Designing a minibinder against a UPF0033 domain

A cysteine on a loop, followed directly by a proline, marks the site studied here. The target is a UPF0033 domain-containing protein from a Bacillota bacterium, possibly one domain of it, and the binder is a helical minibinder of 77 residues. Every structure and outcome below is computed, and no affinity has been measured.

Target sequence: MQHIVDARGRSCPEPVILTRQALNDKSIESLTVMVDAAVARENVARAILSATGKQAQINETAGGEWEISVKL

Starting binder: SMERERLMKIVIEIYKKSKGLSSMDILFKIFDILDNNNLSASQKKEVIELFNDMFGGLDPEIYDLLIDIYESEEAAQ

Co-folded model of the target and the binder:
């Protein structure tokens, strides 16, 4: 199951917290986190690596928006 | 008790290793220490509660969000 977390409009540290909460569900096969700040992009990627040991893929979706995704 | 003493040592470790860090680096330090001390979700929550009671240094919104992480983890077990 693919899970999507929309963290756009959220300020530090909320995107990281939402990412960690989503990763508590061990049934998901992939996670995608949407952010709208470069700092959130970097911190969400850091949180995914820290929690899973896996490097997230980062795709810019619009000027100043990104999707951070990982296959679990 | 030995369990409480062990958790208190972890609380003190968080405090000592968090000095001089930015708010985000403190958060990641907390995750690192809790993840690497072989704690249950309930014990991680207790450590956060003890840390906040003893040192009072967590922003209330960050504290509530941290508690939510480990309550969610506990419910998933």
């Amino acid at each position: 199951m693919q899970h999507i977390v929309d963290a756009r409009g959220r300020s530090c540290p909320e995107p990281v917290i939402l990412t960690r909460q989503a990763l508590n569900d061990k049934s998901i096969e992939s996670l995608t986190v949407m952010v709208d700040a470069a700092v959130a992009r970097e911190n969400v990627a850091r949180a995914i690596l820290s929690a899973t040991g896996k490097q997230a893929q980062i795709n810019e979706t619009a000027g100043g928006e990104w999707e951070i995704s990982v296959k679990l | 008790s030995m369990e409480r003493e062990r958790l208190m040592k972890i609380v003190i470790e968080i405090y000592k290793k968090s000095k001089g860090l930015s708010s985000m680096d403190i958060l990641f330090k907390i995750f690192d220490i809790l993840d690497n001390n072989n704690l249950s979700a309930s014990q991680k929550k207790e450590v956060i509660e003890l840390f906040n009671d003893m040192f009072g240094g967590l922003d209330p919104e960050i504290y509530d969000l941290l508690i939510d992480i480990y309550e969610s983890e506990e419910a998933a077990q």

At the start, binder helix 2 places Met24 against the target's Cys12, Pro13 and Asn43, Leu27 against Ile17, Phe28 against Val16, Asn43, Arg46 and Ala47, and Phe31 against Arg20. Its Asp25 and Asp35 form salt bridges with target Arg46 and Arg20, respectively. Binder helix 4 lays Leu65 on target Ile17, Ile69 on Ile17 and Arg20, and Glu73 on Asn24. Each round mutates the incumbent, the best design so far, and mutations carry forward only when they improve on it.

Round 1. Problem: What does Asp25→Gln do in binder helix 2? Solution: The modelled interface deteriorates, and the starting design remains the incumbent. The aspartate pairs with target Arg46, whereas the mutant cannot be placed reliably on the target. Glutamine can hydrogen-bond but has no charge, which suggests that the attraction to arginine matters.

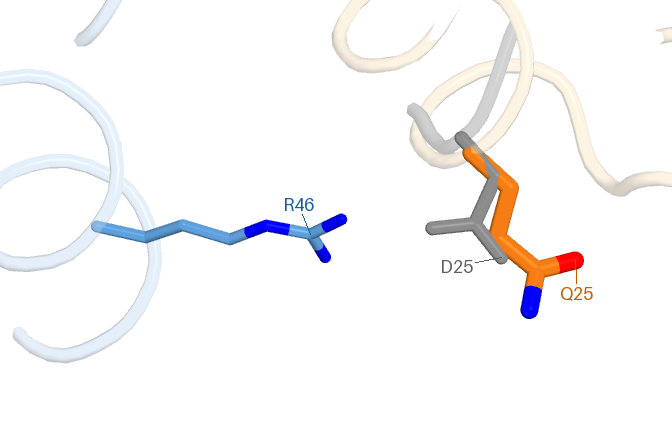
Asp25→Gln beside target Arg46, with the old side chain gray, the new one orange and the target residue blue. Only one of the repeated predictions is pictured each time, with dashes for its possible hydrogen bonds; the description keeps to bonds found in a majority of the models.

Round 2. Problem: How does Ala76→Trp fare, near the end of binder helix 4? Solution: The modelled interface is about as good as before, so alanine stays. Alanine only grazes target Asn24, while tryptophan rests against the target's Asn24 and Asp25, and binder Tyr70 gains a hydrogen bond to target Arg20. Extra contact at this edge apparently adds little.

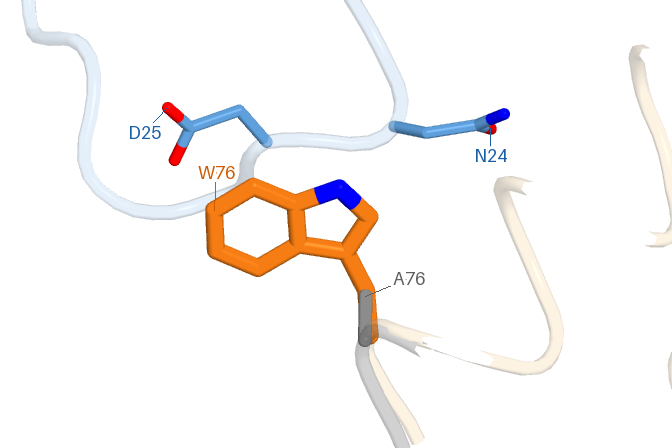
Ala76→Trp with the target's Asn24 and Asp25.

Round 3. Problem: What follows from Met24→Trp + Phe28→Asp + Ile62→Val? Solution: By the model, this design is far less likely to bind, and it is dropped. In the incumbent, Met24 covers the target's Cys12 loop, Phe28 lies among target Val16, Asn43, Arg46 and Ala47, and Ile62 brushes target Pro13. The mutant has no dependable placement. Added bulk at 24 or a charge on a largely nonpolar patch at 28 could be responsible, but the effects cannot be separated.

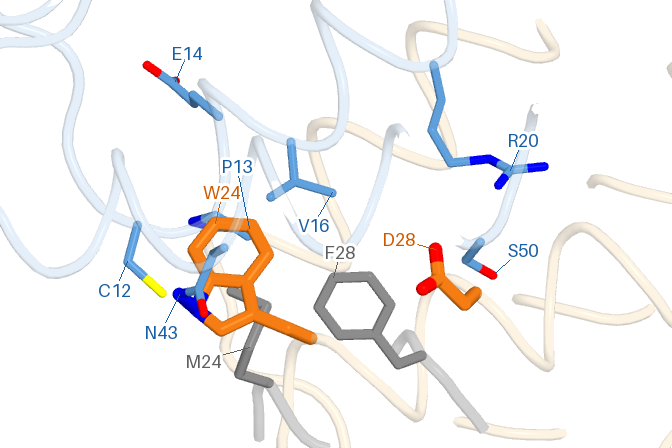
Met24→Trp + Phe28→Asp among target residues including Cys12, Pro13, Val16 and Asn43.

Round 4. Problem: What is the effect of Ile69→Tyr in binder helix 4? Solution: The modelled interface improves, and Tyr69 joins the incumbent. Isoleucine contacts target Ile17 and Arg20, with a backbone hydrogen bond to Asn24. Tyrosine gives up that bond but keeps the packing, reaches target Gln21 and hydrogen-bonds to Arg20. A broad ring with a polar tip plausibly suits this mixed surface. Elsewhere, binder Phe31 gains contact with target Ile17 and binder Leu65 with Pro13, while binder Glu61 comes near target Glu14.

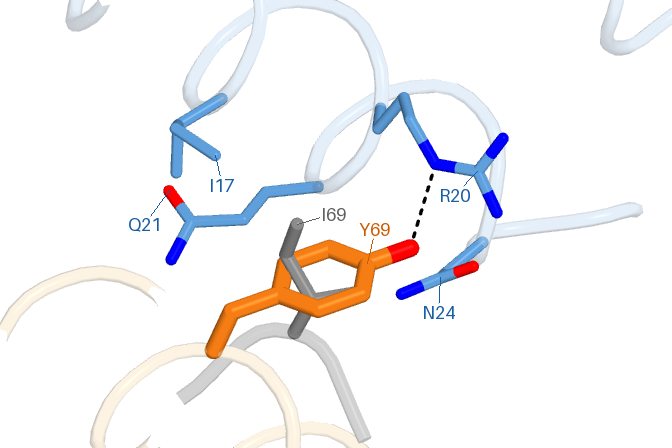
Ile69→Tyr with target Ile17, Arg20, Gln21 and Asn24.

Round 5. Problem: How does the design respond to Phe31→Glu in helix 2? Solution: The modelled interface deteriorates sharply, so Phe31 stays. Its ring lies against target Ile17 and Arg20, and with glutamate the model settles on no trustworthy arrangement. Although an acid could pair with arginine, this spot seems to need nonpolar cover for the isoleucine and the arginine's hydrocarbon stem.

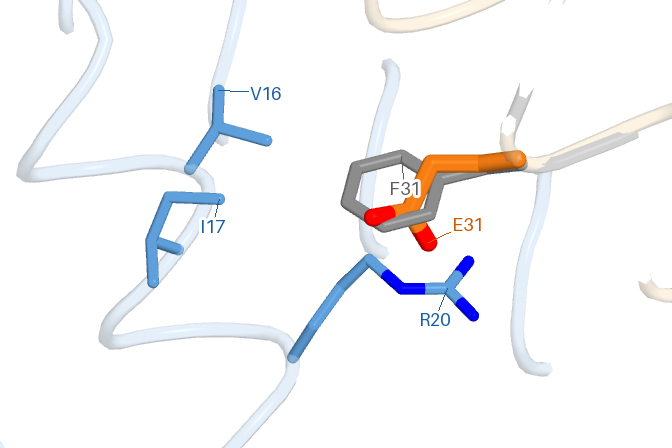
Phe31→Glu laid onto the earlier design's pose, with target Val16, Ile17 and Arg20.

Round 6. Problem: What comes of Leu27→Met in binder helix 2? Solution: Binding becomes much less likely, by the model, and leucine is retained. In the incumbent it sits against target Pro13, while methionine touches both Pro13 and Val16. The contacts do not explain the loss, though a flexible chain may fit less firmly than a branched one.

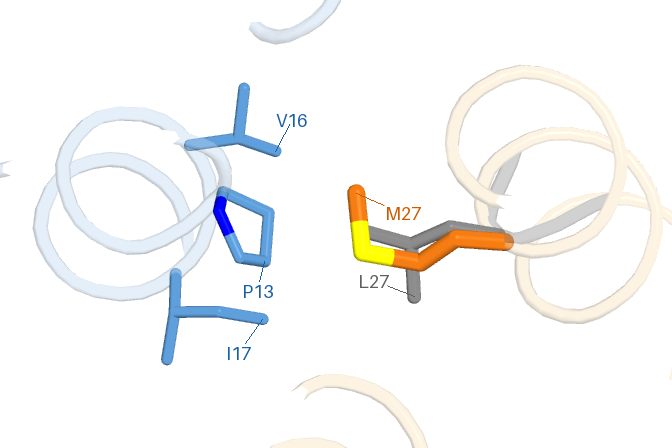
Leu27→Met near target Pro13, Val16 and Ile17.

Round 7. Problem: What happens with Asp35→Glu in binder helix 2? Solution: The modelled interface deteriorates greatly, and the mutation is discarded. Aspartate makes a salt bridge with target Arg20, which glutamate hardly contacts. Since the charge is unchanged, the extra methylene probably carries the carboxylate out of position.

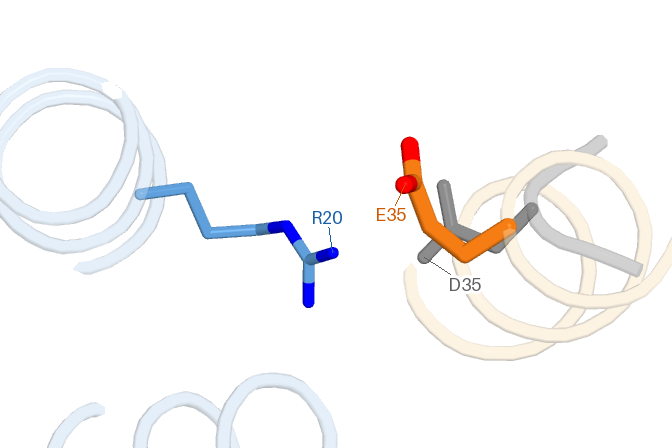
Asp35→Glu beside target Arg20.

Round 8. Problem: Where does Glu73→Ala in helix 4 leave the binder? Solution: It is about as likely to bind, by the model, and the incumbent keeps Glu73. At this stage glutamate only skims target Asn24, as does alanine, so the longer side chain appears to contribute little.

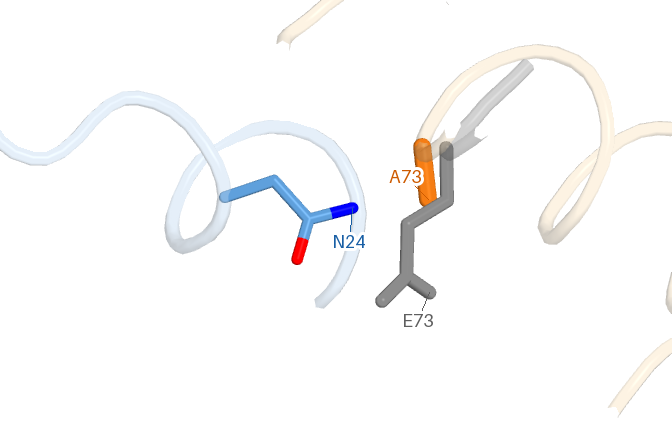
Glu73→Ala beside target Asn24.

Round 9. Problem: What does the charge reversal Glu61→Arg do in binder helix 4? Solution: The model makes this design more likely to bind, and it becomes the incumbent. Glutamate sits close to the like charge of target Glu14. Arginine forms a salt bridge with that residue and hydrogen-bonds to target Ser11 and the backbone of Cys12. The gain could come from relieved repulsion, the new bonds, or both.

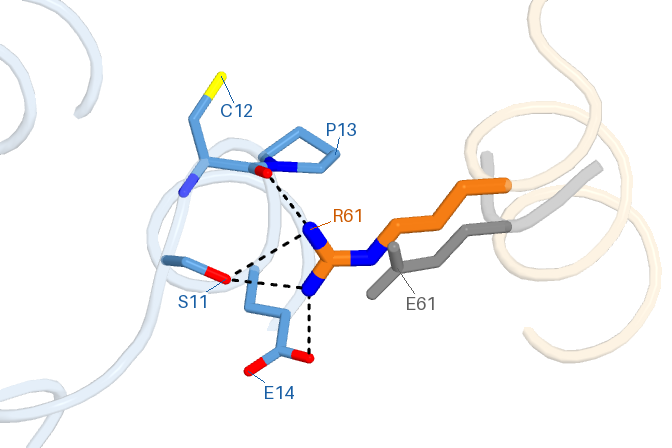
Glu61→Arg with target Ser11, Cys12, Pro13 and Glu14.

Round 10. Problem: How does Asp25→Glu + Phe31→His + Glu73→Leu compare with the incumbent? Solution: The modelled interface deteriorates severely, and none of these is kept. Beforehand, binder Asp25 pairs with target Arg46, Phe31 covers target Ile17 and Arg20, and Glu73 grazes target Asn24. Afterwards, the binder's placement is uncertain. A more polar ring at 31 is a suspect, given round 5, as is a longer acid at 25, but neither is tested alone.

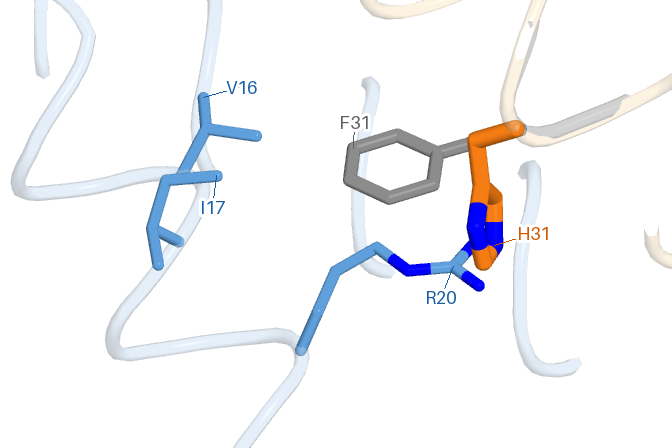
Phe31→His laid onto the earlier design's pose, with target Val16, Ile17 and Arg20.

Round 11. Problem: What results from Leu65→Ser in binder helix 4? Solution: The modelled interface improves, and Ser65 carries forward. Leucine leans on target Pro13, whereas serine lies against Ile17. Binder Met24 gains contact with target Val16, and Tyr69 recovers a hydrogen bond to target Arg20 that has lapsed since round 4, although binder Leu27 loses its packing against Pro13. The smaller side chain may let the helices settle differently on the target.

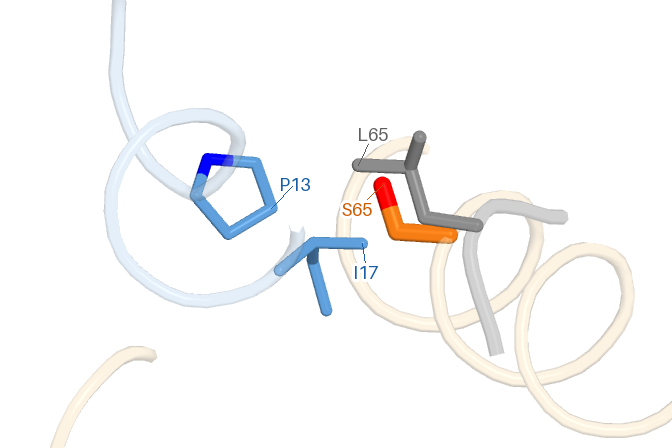
Leu65→Ser with target Pro13 and Ile17.

Round 12. Problem: What is the outcome of Ile48→Val + Arg61→Ser + Ser72→Lys? Solution: By the model, binding is more likely, and the whole set enters the incumbent. Binder position 48, in helix 3, has no consistent target contact either way. Arg61, by now without its salt bridge, hydrogen-bonds to target Ser11 and the Cys12 backbone, while Ser61 merely brushes Cys12 and Pro13. Lys72 just reaches target Gln21, where serine has no lasting contact. These contacts do not explain the gain, and no single mutation can be credited, but the arginine's bonds appear dispensable.

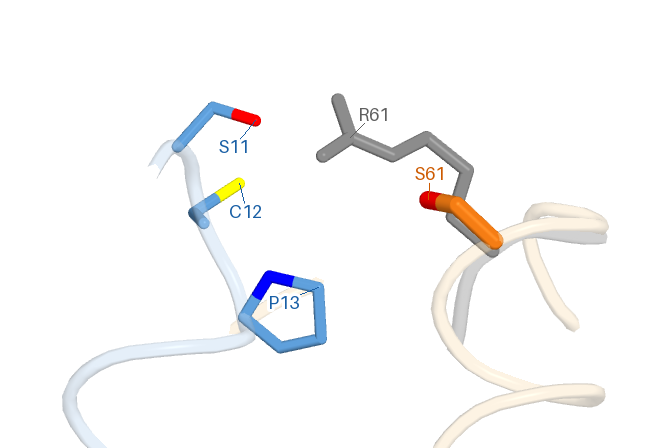
Arg61→Ser with target Ser11, Cys12 and Pro13.

Round 13. Problem: How does Asp68→Arg fare in binder helix 4? Solution: The modelled interface holds roughly level, so Asp68 remains. Aspartate lightly touches target Gln21, and arginine forms a salt bridge with target Glu14. The cost of ordering a long side chain and stripping water from the charges may cancel the attraction.

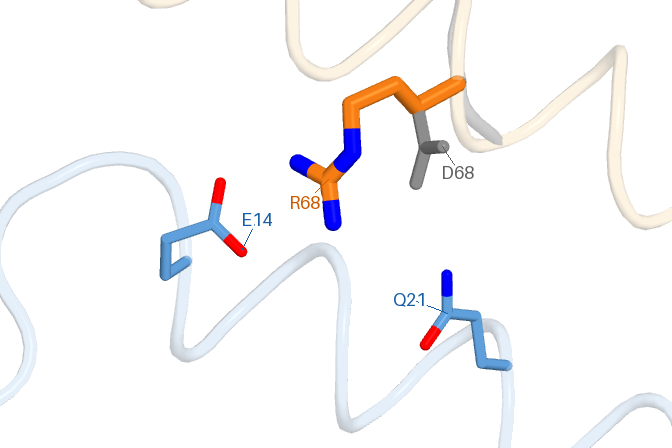
Asp68→Arg with target Glu14 and Gln21.

Round 14. Problem: What follows from Ile62→Lys in binder helix 4? Solution: The design is far less likely to bind, by the model, and is set aside. Isoleucine now rests on target Pro13, but lysine finds no steady partner. Binder Phe28 also loses contact with target Asn43, as do Phe31 and Ser65 with target Ile17. A nonpolar contact at the proline may help seat both helices.

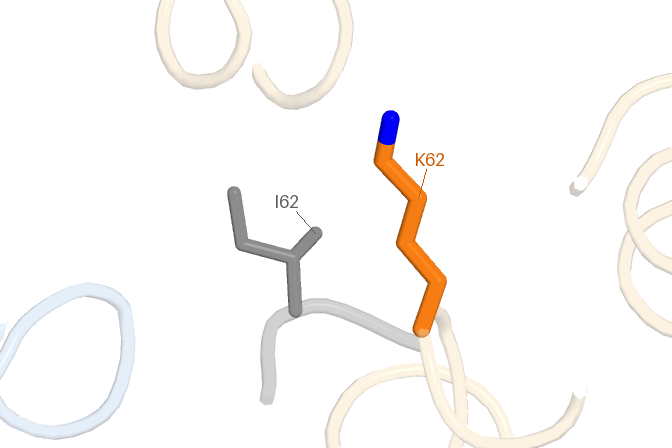
Ile62→Lys with the old binder laid onto the new pose and no target residue close enough to draw.

Round 15. Problem: What does Leu27→Thr do in binder helix 2? Solution: The modelled interface deteriorates steeply, so Leu27 stays. Leucine now only grazes target Pro13 and Val16, and threonine keeps no regular contact. Binder Met24 loses target Asn43, Phe31 loses target Ile17, and Ser65 shifts from Ile17 to Pro13. Together with round 6, this suggests that leucine's particular shape supports the side chains around it.

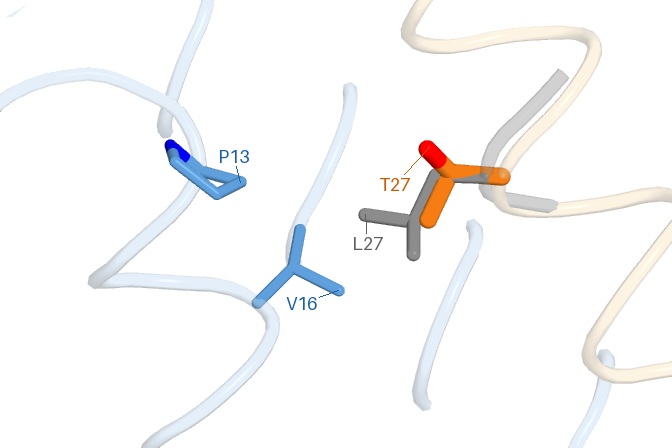
Leu27→Thr near target Pro13 and Val16.

Round 16. Problem: How does the binder respond to Tyr69→Gln? Solution: The model finds it much less likely to bind, and tyrosine is retained. Tyr69 spans target Ile17, Arg20 and Gln21 and hydrogen-bonds to Arg20 and Asn24, while glutamine keeps only the packing against Ile17 and Gln21. Binder Glu73 gains a hydrogen bond to Asn24, but Met24 loses target Pro13, and Phe31 and Ser65 lose Ile17. Like isoleucine, glutamine seems unable to match a ring and hydroxyl combined.

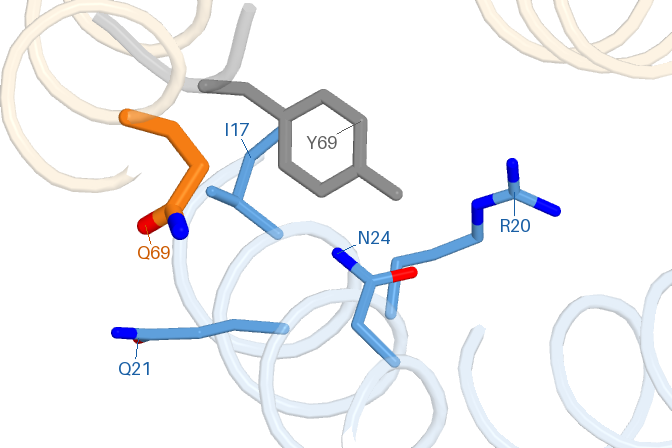
Tyr69→Gln with target Ile17, Arg20, Gln21 and Asn24.

Round 17. Problem: What comes of Asp35→Tyr in binder helix 2? Solution: A large deterioration of the modelled interface follows, and Asp35 stays. The salt bridge to target Arg20 disappears, the new ring makes no stable target contact, and binder Tyr69 loses its hydrogen bond to Arg20. The short acid may hold the arginine where other binder residues can meet it.

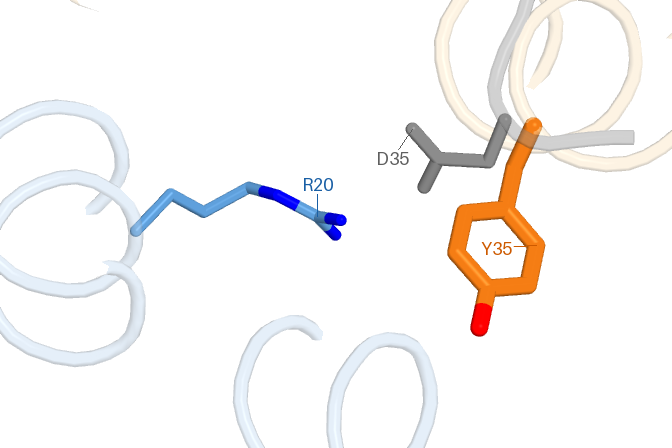
Asp35→Tyr beside target Arg20.

Round 18. Problem: What is the effect of Phe28→Trp in binder helix 2? Solution: Binding is far less likely, by the model, and the incumbent stands. Both rings contact target Val16, Asn43, Arg46 and Ala47. With tryptophan, however, binder Met24 loses target Pro13 and Asn43, and binder Asp25 loses its salt bridge to Arg46. The larger ring probably displaces its neighbours.

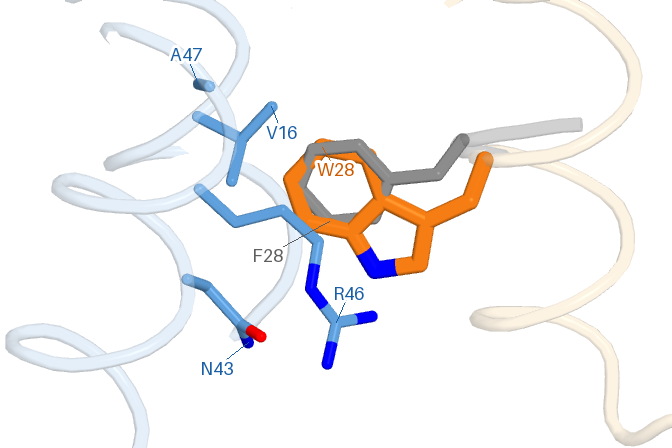
Phe28→Trp with target Val16, Asn43, Arg46 and Ala47.

The best design overall is the incumbent from round 12, which by the model is far more likely to bind than the start. It carries Ile48→Val + Glu61→Ser + Leu65→Ser + Ile69→Tyr + Ser72→Lys, and its interface is predicted with confidence.

Final binder: SMERERLMKIVIEIYKKSKGLSSMDILFKIFDILDNNNLSASQKKEVVELFNDMFGGLDPSIYDSLIDYYEKEEAAQ

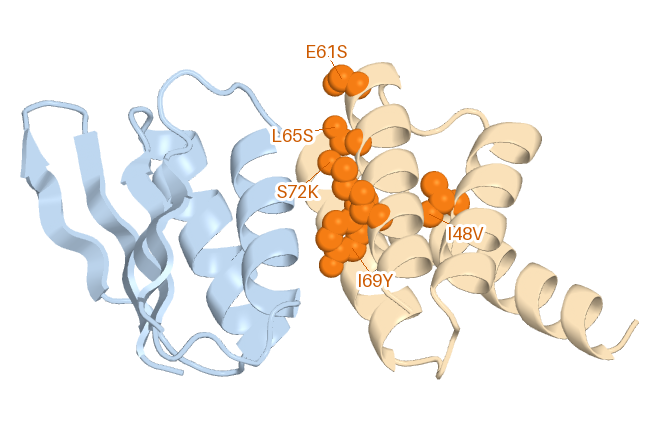
The whole final complex, with the target pale blue, the binder pale orange and side chains that differ from the start as orange spheres.

Against this target, the predictions favor a closely fitted nonpolar face flanked by short acids. On binder helix 2, Met24 covers the target's Cys12 and Pro13, Phe28 fits among target Val16, Asn43, Arg46 and Ala47, and Phe31 covers target Ile17 and Arg20. Binder Asp25 and Asp35 pair with target Arg46 and Arg20, and leucine is preferred at 27 despite its slight direct contact.

On binder helix 4, they favor nonpolar Ile62 against target Pro13, a small serine at 65, and tyrosine at 69, which combines packing with hydrogen bonds to target Arg20 and Asn24. Position 61 accepts arginine or serine and seems best kept free of negative charge near target Glu14. The single mutations tried at binder positions 68, 73 and 76 make little difference, even when they add contacts.

The predictions argue against charged replacements at binder positions 31 and 62, a larger ring at 28, removal of the acid at 25 or 35, and a longer acid at 35. At positions 27, 28 and 35, even chemically similar substitutes are costly in the model, so shape and reach deserve as much attention as charge and polarity.